Mutations at the interface between a minibinder and an anti-sigma factor antagonist

The surface that the binder covered on its target, an anti-sigma factor antagonist, was formed by two helical stretches and their neighbouring loops. It combined hydrophobic side chains and exposed glycines with several charged residues, most of them basic. The binder, a 66-residue minibinder, lay against it with two helices.

Target sequence: MDHTMFTYEAREQTLVIHLPKELDHHNCRNLKSDTDLLLDENYINRIVFDFTHTSFMDSSGIGVLLSRYKQMAASRGKVAYYGAGAQVRRILEMGGMNRLIQGYDDRESALKG

Starting binder sequence: NLYPPGLTEDEIDDRWLDFLDGLFREYRRAVARGEDPDEAFEEMLEGLPEAFEDYMEALEEARANQ

The predicted pose of the binder on its target:
């Protein structure tokens, strides 16, 4: 798998979003509608972003995280992420996302949260 | 400055994201010009903590006025 597209896994009240190699304006444009459909079809109280294969993101990636955080906060759900490498971790920390969203080293930790 | 009084939370979020977009665009331009990618990346990050605090303060003010 070349990790150029988002993939999704919805089960047990959790939506896991597997992020592509890079997050930018081009590949983020359908994320909201895709996840809105999954949230309508499933009772979801936790969204988990998987950064395992992601090497970079720009403001579109931050916007995605912020949008989902605010959506889940409105219903007292949670948002977390895992697998961020060094550069993505720096962007998330310095952009303040770690004050809103808990980060983990791996999937198991993020799902147990 | 970036967040004058009277903005909604959505307007504040939009301005925060526009600010971030500007930083990422400058980073990409610096690298395209041949500047050291590591230095350009660090420069992009230098202003983020203070800018995020300004953003959070603006959100708190907007929520208090609702």
């Amino acid at each position: 798998m070349d990790h150029t597209m988002f993939t999704y896994e919805a089960r047990e009240q959790t939506l896991v979003i597997h992020l592509p190699k890079e997050l930018d304006h081009h590949n983020c444009r359908n994320l909201k509608s895709d996840t809105d459909l999954l949230l309508d079809e499933n009772y979801i109280n936790r969204i988990v972003f998987d950064f395992t294969h992601t090497s970079f993101m720009d403001s579109s990636g931050i916007g995605v995280l912020l949008s989902r955080y605010k959506q889940m906060a409105a219903s007292r759900g949670k948002v977390a992420y895992y697998g961020a490498g060094a550069q993505v971790r720096r962007i998330l920390e310095m952009g303040g996302m770690n004050r809103l969203i808990q980060g983990y080293d791996d999937r198991e930790s993020a799902l147990k949260g | 400055n970036l967040y004058p009084p009277g903005l909604t939370e959505d307007e504040i979020d939009d301005r925060w994201l526009d600010f971030l977009d500007g930083l990422f665009r400058e980073y990409r331009r610096a690298v395209a010009r041949g500047e050291d990618p590591d230095e350009a990346f660090e420069e992009m990050l230098e202003g983020l903590p203070e800018a995020f605090e300004d953003y959070m303060e603006a959100l708190e003010e907007a929520r208090a006025n609702q």

All structures and effects on binding described here came from structure prediction, and are best read as plausible estimates, since none was measured. Each variant was built on the best design so far, called the template, and compared with it.

The first variant, F52T in the binder's second helix, was expected to be a stronger binder than the starting design. Phenylalanine had rested against target G95, G96 and R99, whereas threonine kept the G95 contact and formed a hydrogen bond to the backbone of target M94. Binder W16 also settled against target I62, L66 and G95, so the gain may have come from the hydrogen bond, the repacking or both. F52T entered the template.

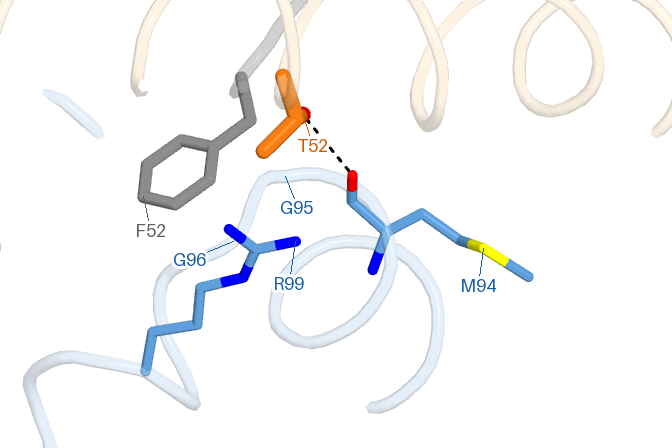
F52T beside target M94, G95, G96 and R99, with the old side chain in gray, the new one in orange and target residues in blue. The close-ups each come from a single predicted structure, whose polar contacts are dashed; the description keeps to bonds found in a majority of the models.

D18A, in the first helix, left predicted binding about the same and was not kept. Neither aspartate nor alanine made a lasting contact with the target, which probably explains why the charge was dispensable.

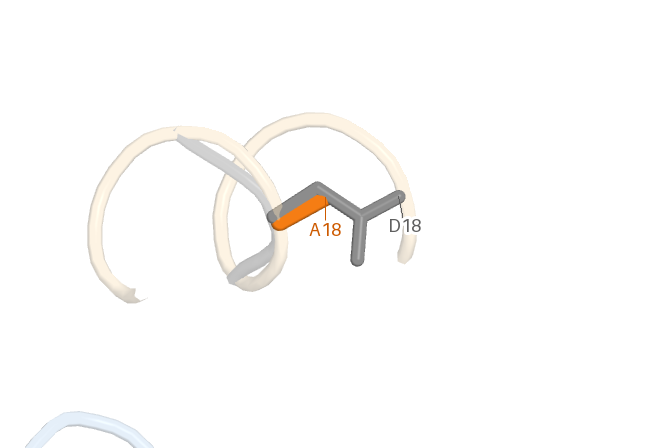
D18A, with no target residue near enough to be drawn.

With L20Y, also in the first helix, the design was expected to be a much weaker binder. Leucine had lain against target I62. Tyrosine reached both I62 and S59, but binder W16 lost its contact with target L66, suggesting that the larger, more polar ring disturbed the packing around it.

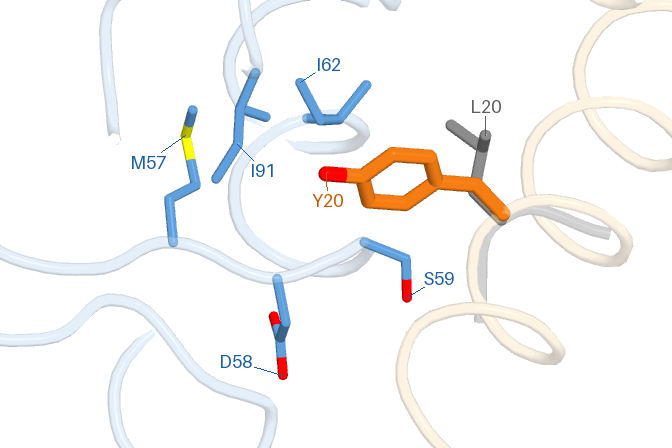
L20Y among target M57, D58, S59, I62 and I91.

The mutation D13L, earlier in that helix, was expected to give a far weaker binder. Aspartate had touched target L66 and formed a salt bridge with target K70, and with leucine the binder could not be placed reliably on the target. Leucine might suit L66, but it offers nothing to a lysine's charge, so the salt bridge was the likely loss.

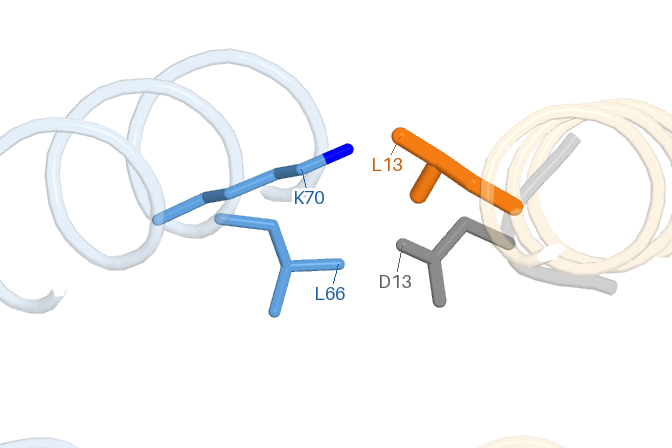
D13L next to target L66 and K70.

D10H/D38M changed one residue in each helix, and a much weaker binder was expected. In the template, binder D10 had also been paired with target K70, while binder D38 only grazed target Q87. The variant had no dependable bound arrangement. Loss of the K70 pairing is a plausible cause, although neither mutation was examined alone.

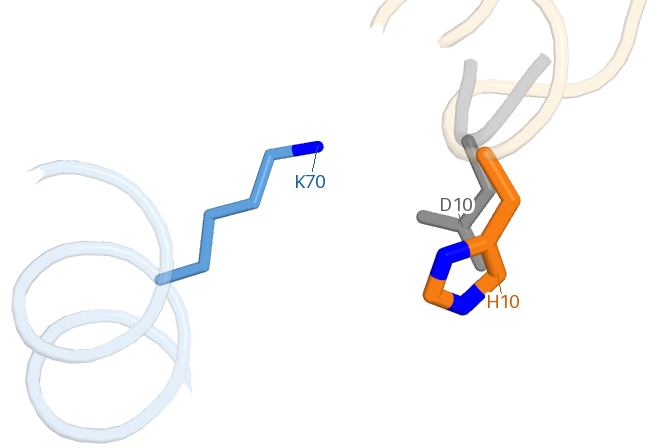
D10H next to target K70.

Reversing a charge with D13K likewise gave what was expected to be a far weaker binder. Its position on the target was uncertain, but a lysine in place of the aspartate would presumably repel target K70. Together with D13L, this suggested that position 13 needed its negative charge.

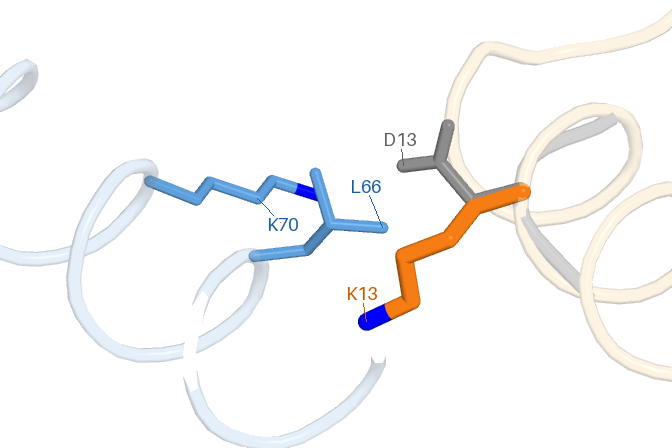
D13K with target L66 and K70.

The F24Y variant, which added a hydroxyl to a ring in the first helix, was expected to be a weaker binder. Phenylalanine had sat among target F56, D58, S59 and I91. Tyrosine gained a hydrogen bond to the backbone of target M57 but left I91, which binder L45 now touched. Binder W16 parted from target L66, and binder Y27 from target F56. The new hydrogen bond apparently did not repay the disturbed hydrophobic packing.

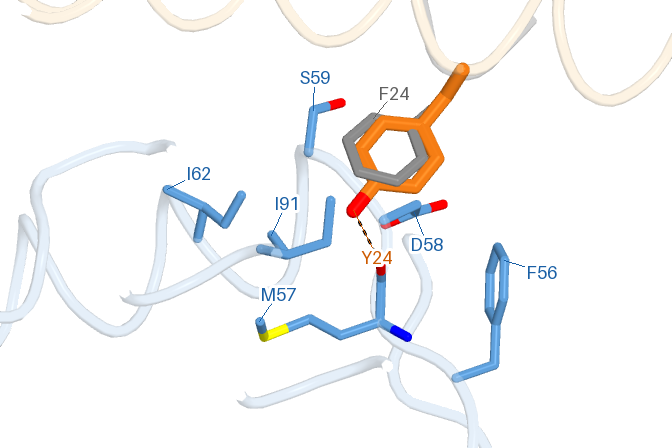
F24Y surrounded by target F56, M57, D58, S59, I62 and I91.

For L17D, in the first helix, the expectation was a much weaker binder. Leucine had covered target I62 and G63, where the glycine's lack of a side chain allows a close approach. No trustworthy complex emerged with aspartate, probably because burying a carboxylate on this nonpolar patch would strip it of water without offering a partner.

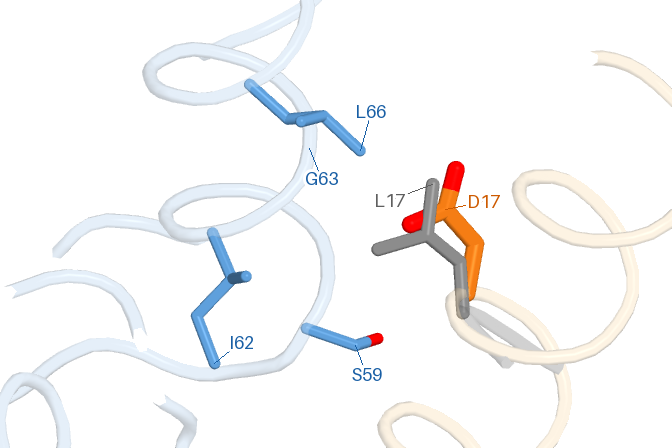
L17D, laid onto the template's pose, with target S59, I62, G63 and L66.

L20K was expected to be a far weaker binder as well. It replaced the leucine lying against target I62 with a flexible, charged side chain, and the model found no convincing way to dock the result. The cost of burying an ammonium group is a likely reason.

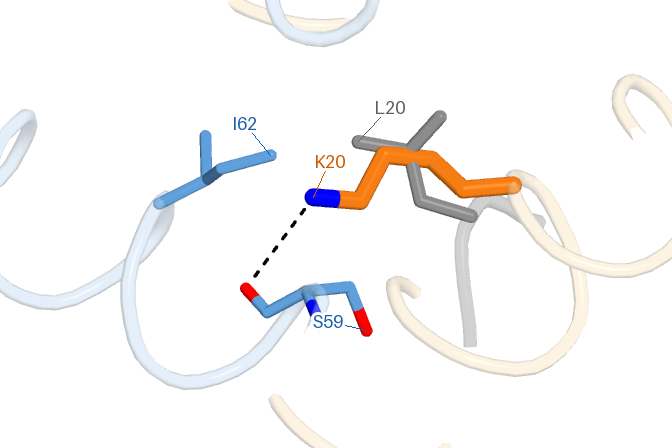
L20K near target S59 and I62.

The opposite charge, introduced by L20D, was also expected to make a much weaker binder, again without a reliable placement. As tyrosine, lysine and aspartate had all fared badly, the site facing target I62 appeared to call for a nonpolar side chain of moderate size.

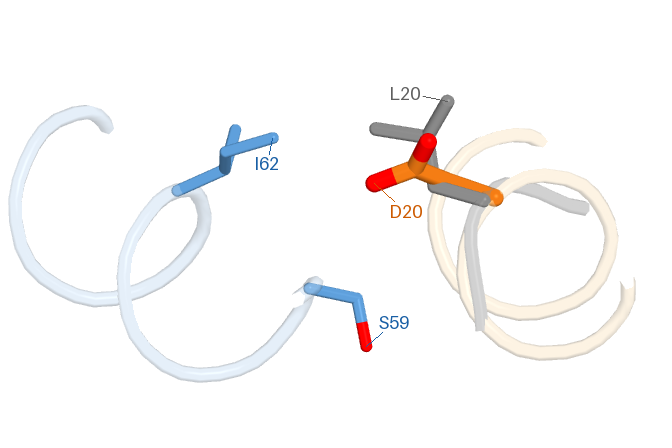
L20D, superimposed on the template's pose, near target S59 and I62.

In the second helix, E42R yielded a design expected to be a weaker binder. Glutamate had formed a salt bridge with target R90, whereas arginine found no stable partner, as might be anticipated near a like charge. Binder F24 gained a contact with target M57, but binder W16 came away from target I62 and L66, so the cost may have extended beyond the ion pair.

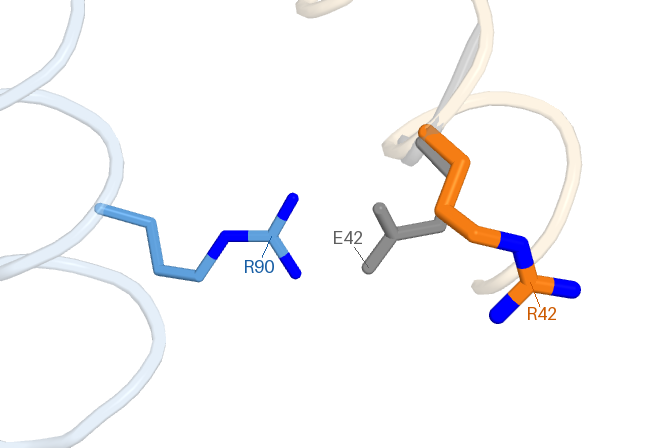
E42R beside target R90.

The double variant F41L/T52N, with both mutations in the second helix, was expected to be a weaker binder. Binder F41 had spanned target F56, Q87 and I91, of which the smaller leucine retained only Q87. Asparagine lacked the threonine's hydrogen bond and merely brushed target M94, G95 and G96. Target R99 exchanged its salt bridge with binder E53 for a hydrogen bond with binder Y55 and came near the like-charged binder R63, while binder W16 left target I62 and L66. Both mutated sites seemed looser, and the outcome could not be assigned to either.

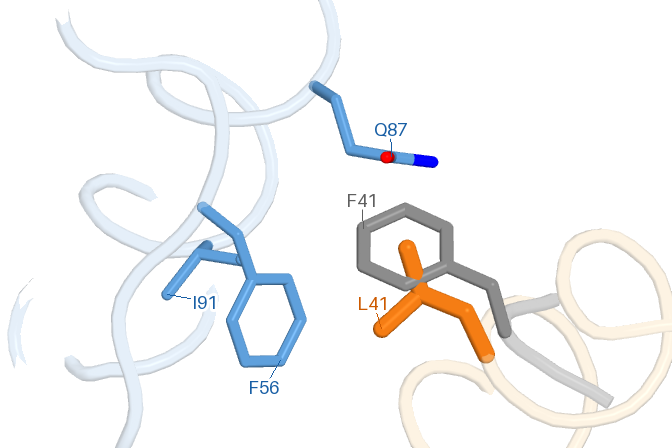
F41L with target F56, Q87 and I91.

R28K, in the first helix, was expected to bind about as well as the template, which was retained. Lysine preserved the salt bridge with target D58, suggesting that either basic residue could serve. An added hydrogen bond between binder D21 and target H25 brought no evident benefit.

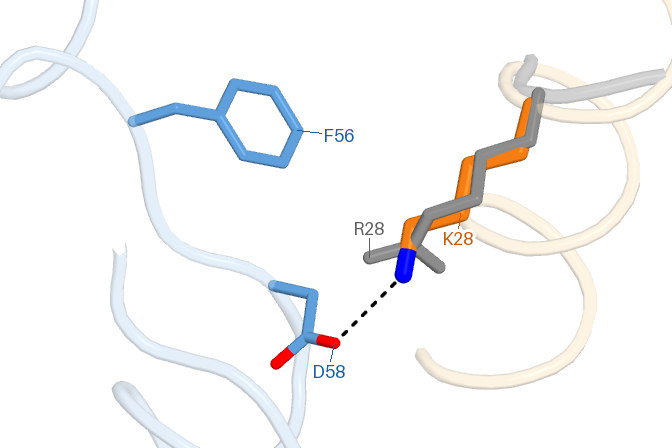
R28K next to target F56 and D58.

Combining mutations in both helices, W16F/T52W was expected to be a stronger binder. W16 had contacted target I62, L66, G95 and M97, whereas phenylalanine only skimmed I62, L66 and G95. At position 52, tryptophan gave up the threonine's hydrogen bond but spread over target G95, G96, M97 and L100. Elsewhere, binder L45 gained target I91, binder M56 lost target G96 and R99, and binder D21 approached the like charge of target D58. A broad, flat ring suits a surface of exposed glycines, and the smaller residue at 16 may have made room for it, although the two effects were not separated. Both mutations were carried forward.

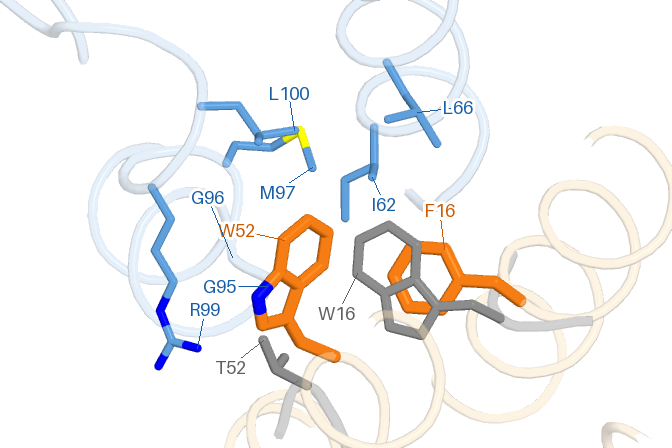
W16F/T52W with target I62, L66, G95, G96, M97, R99 and L100.

On this template, L20P was expected to produce a far weaker binder. The leucine that had met target I62 was gone, and the bound position became doubtful. Proline lacks the amide hydrogen needed within a helix, so it may also have distorted the first helix.

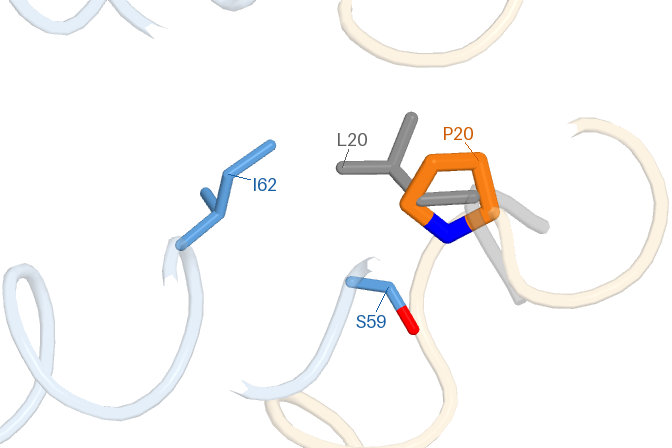
L20P near target S59 and I62.

The pair R28H/L45Y, one in each helix, gave a design expected to be a much weaker binder. Histidine leaned on target F56 in place of the arginine's salt bridge with target D58, and tyrosine kept the leucine's contacts with target R90 and M94 but not I91. Binder F24 and Y27 both lost target F56, with F24 gaining target I62. Binder D21 moved away from target D58, but binder R63 neared the like-charged target K70. Either the lost ion pair or the rearranged packing could have been responsible.

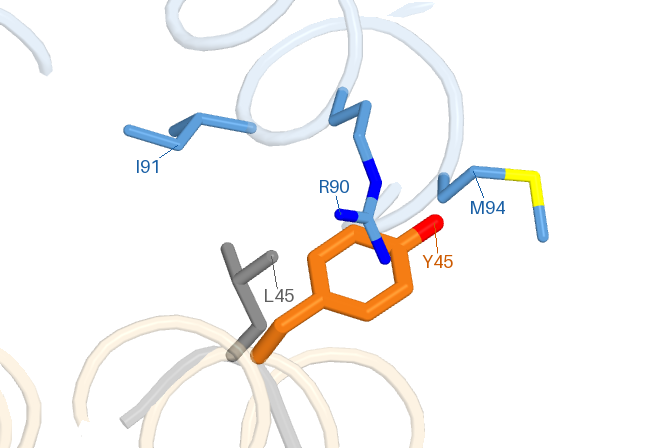
L45Y beside target R90, I91 and M94.

With P49A in the second helix, a stronger binder was expected. Proline had simply rested on target M94, whereas alanine formed a backbone-to-backbone hydrogen bond with it, plausibly through the amide hydrogen that proline lacks. Binder L48 also reached target I91. These gains seemed to outweigh the loss of binder F41's contact with target F56 and of binder E53's salt bridge with target R99. P49A joined the template.

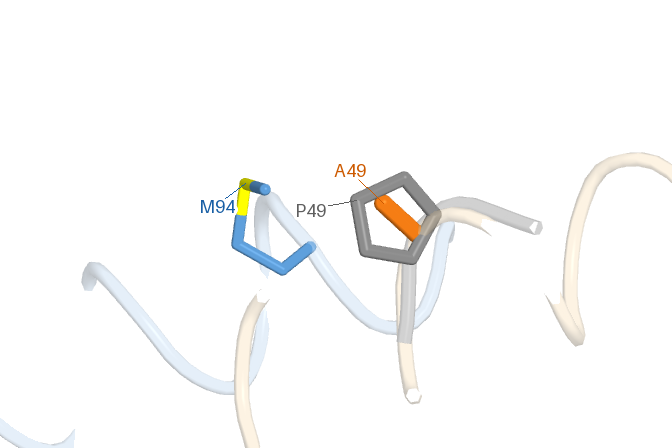
P49A next to target M94.

Shortening an acidic side chain in the first helix with E9D made no appreciable difference to expected binding, and the mutation was not adopted. Both residues carried the same charge and made only marginal contact with target K70.

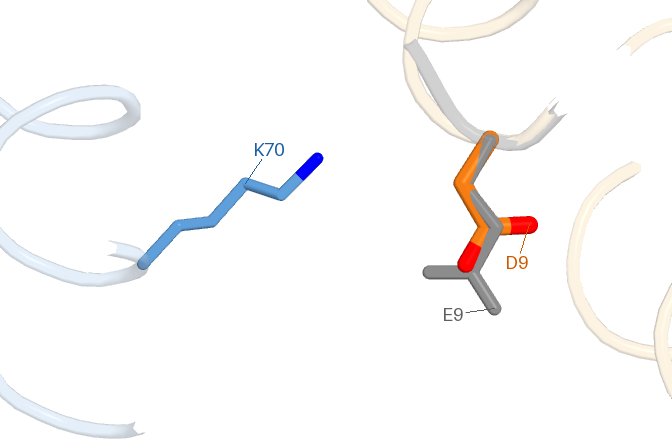
E9D near target K70.

Y55W, in the second helix, was expected to be a weaker binder. Tyrosine had scarcely reached target L66, while tryptophan lay against both L66 and M97, and binder L48 lost its contact with target G95. The bulkier ring may have shifted the helix, but the contacts did not clearly explain the result.

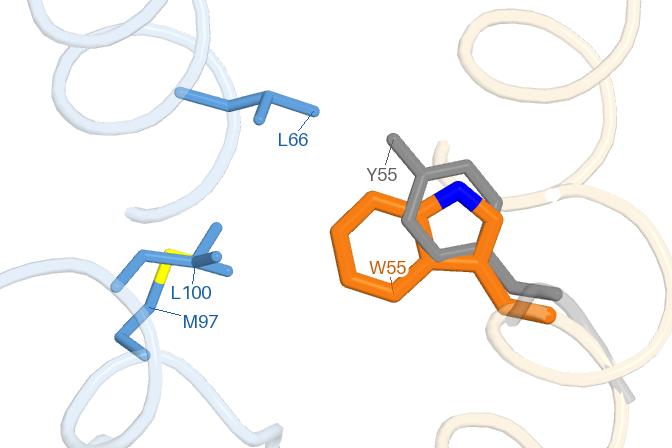
Y55W with target L66, M97 and L100.

The best design overall therefore carried W16F/P49A/F52W, with tryptophan having superseded the intermediate threonine at position 52. It was expected to be a far stronger binder than the starting design, and its interface was modelled with confidence.

Final binder sequence: NLYPPGLTEDEIDDRFLDFLDGLFREYRRAVARGEDPDEAFEEMLEGLAEAWEDYMEALEEARANQ

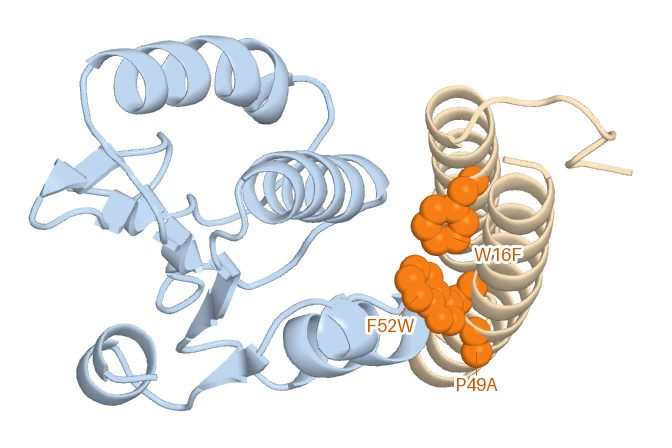
The final complex, with the target in pale blue, the binder in pale orange and the side chains that differ from the start as orange spheres.

Taken together, the predictions favored a hydrophobic centre flanked by complementary charges. On the binder's first helix, this meant leucines at 17 and 20 against target I62, and phenylalanine at 24 between target F56 and I91. On the second, binder F41, L45 and L48 covered the region of target I91 and M94, although their separate contributions were not established. Alanine was preferred to proline at 49, where the backbone could bond to target M94, and tryptophan at 52, together with phenylalanine at 16, suited the surface from target G95 to L100.

Around this centre, the predictions favored acidic residues at binder positions 13 and probably 10 for target K70, an acidic residue at 42 for target R90, and arginine or lysine at 28 for target D58. Positions 9 and 18 tolerated the mutations tried. The predictions argued against removing or reversing the paired charges, placing aspartate at 17, introducing a charge or proline at 20, and enlarging the side chains at 20, 24 or 55, even where the larger residue made new contacts of its own.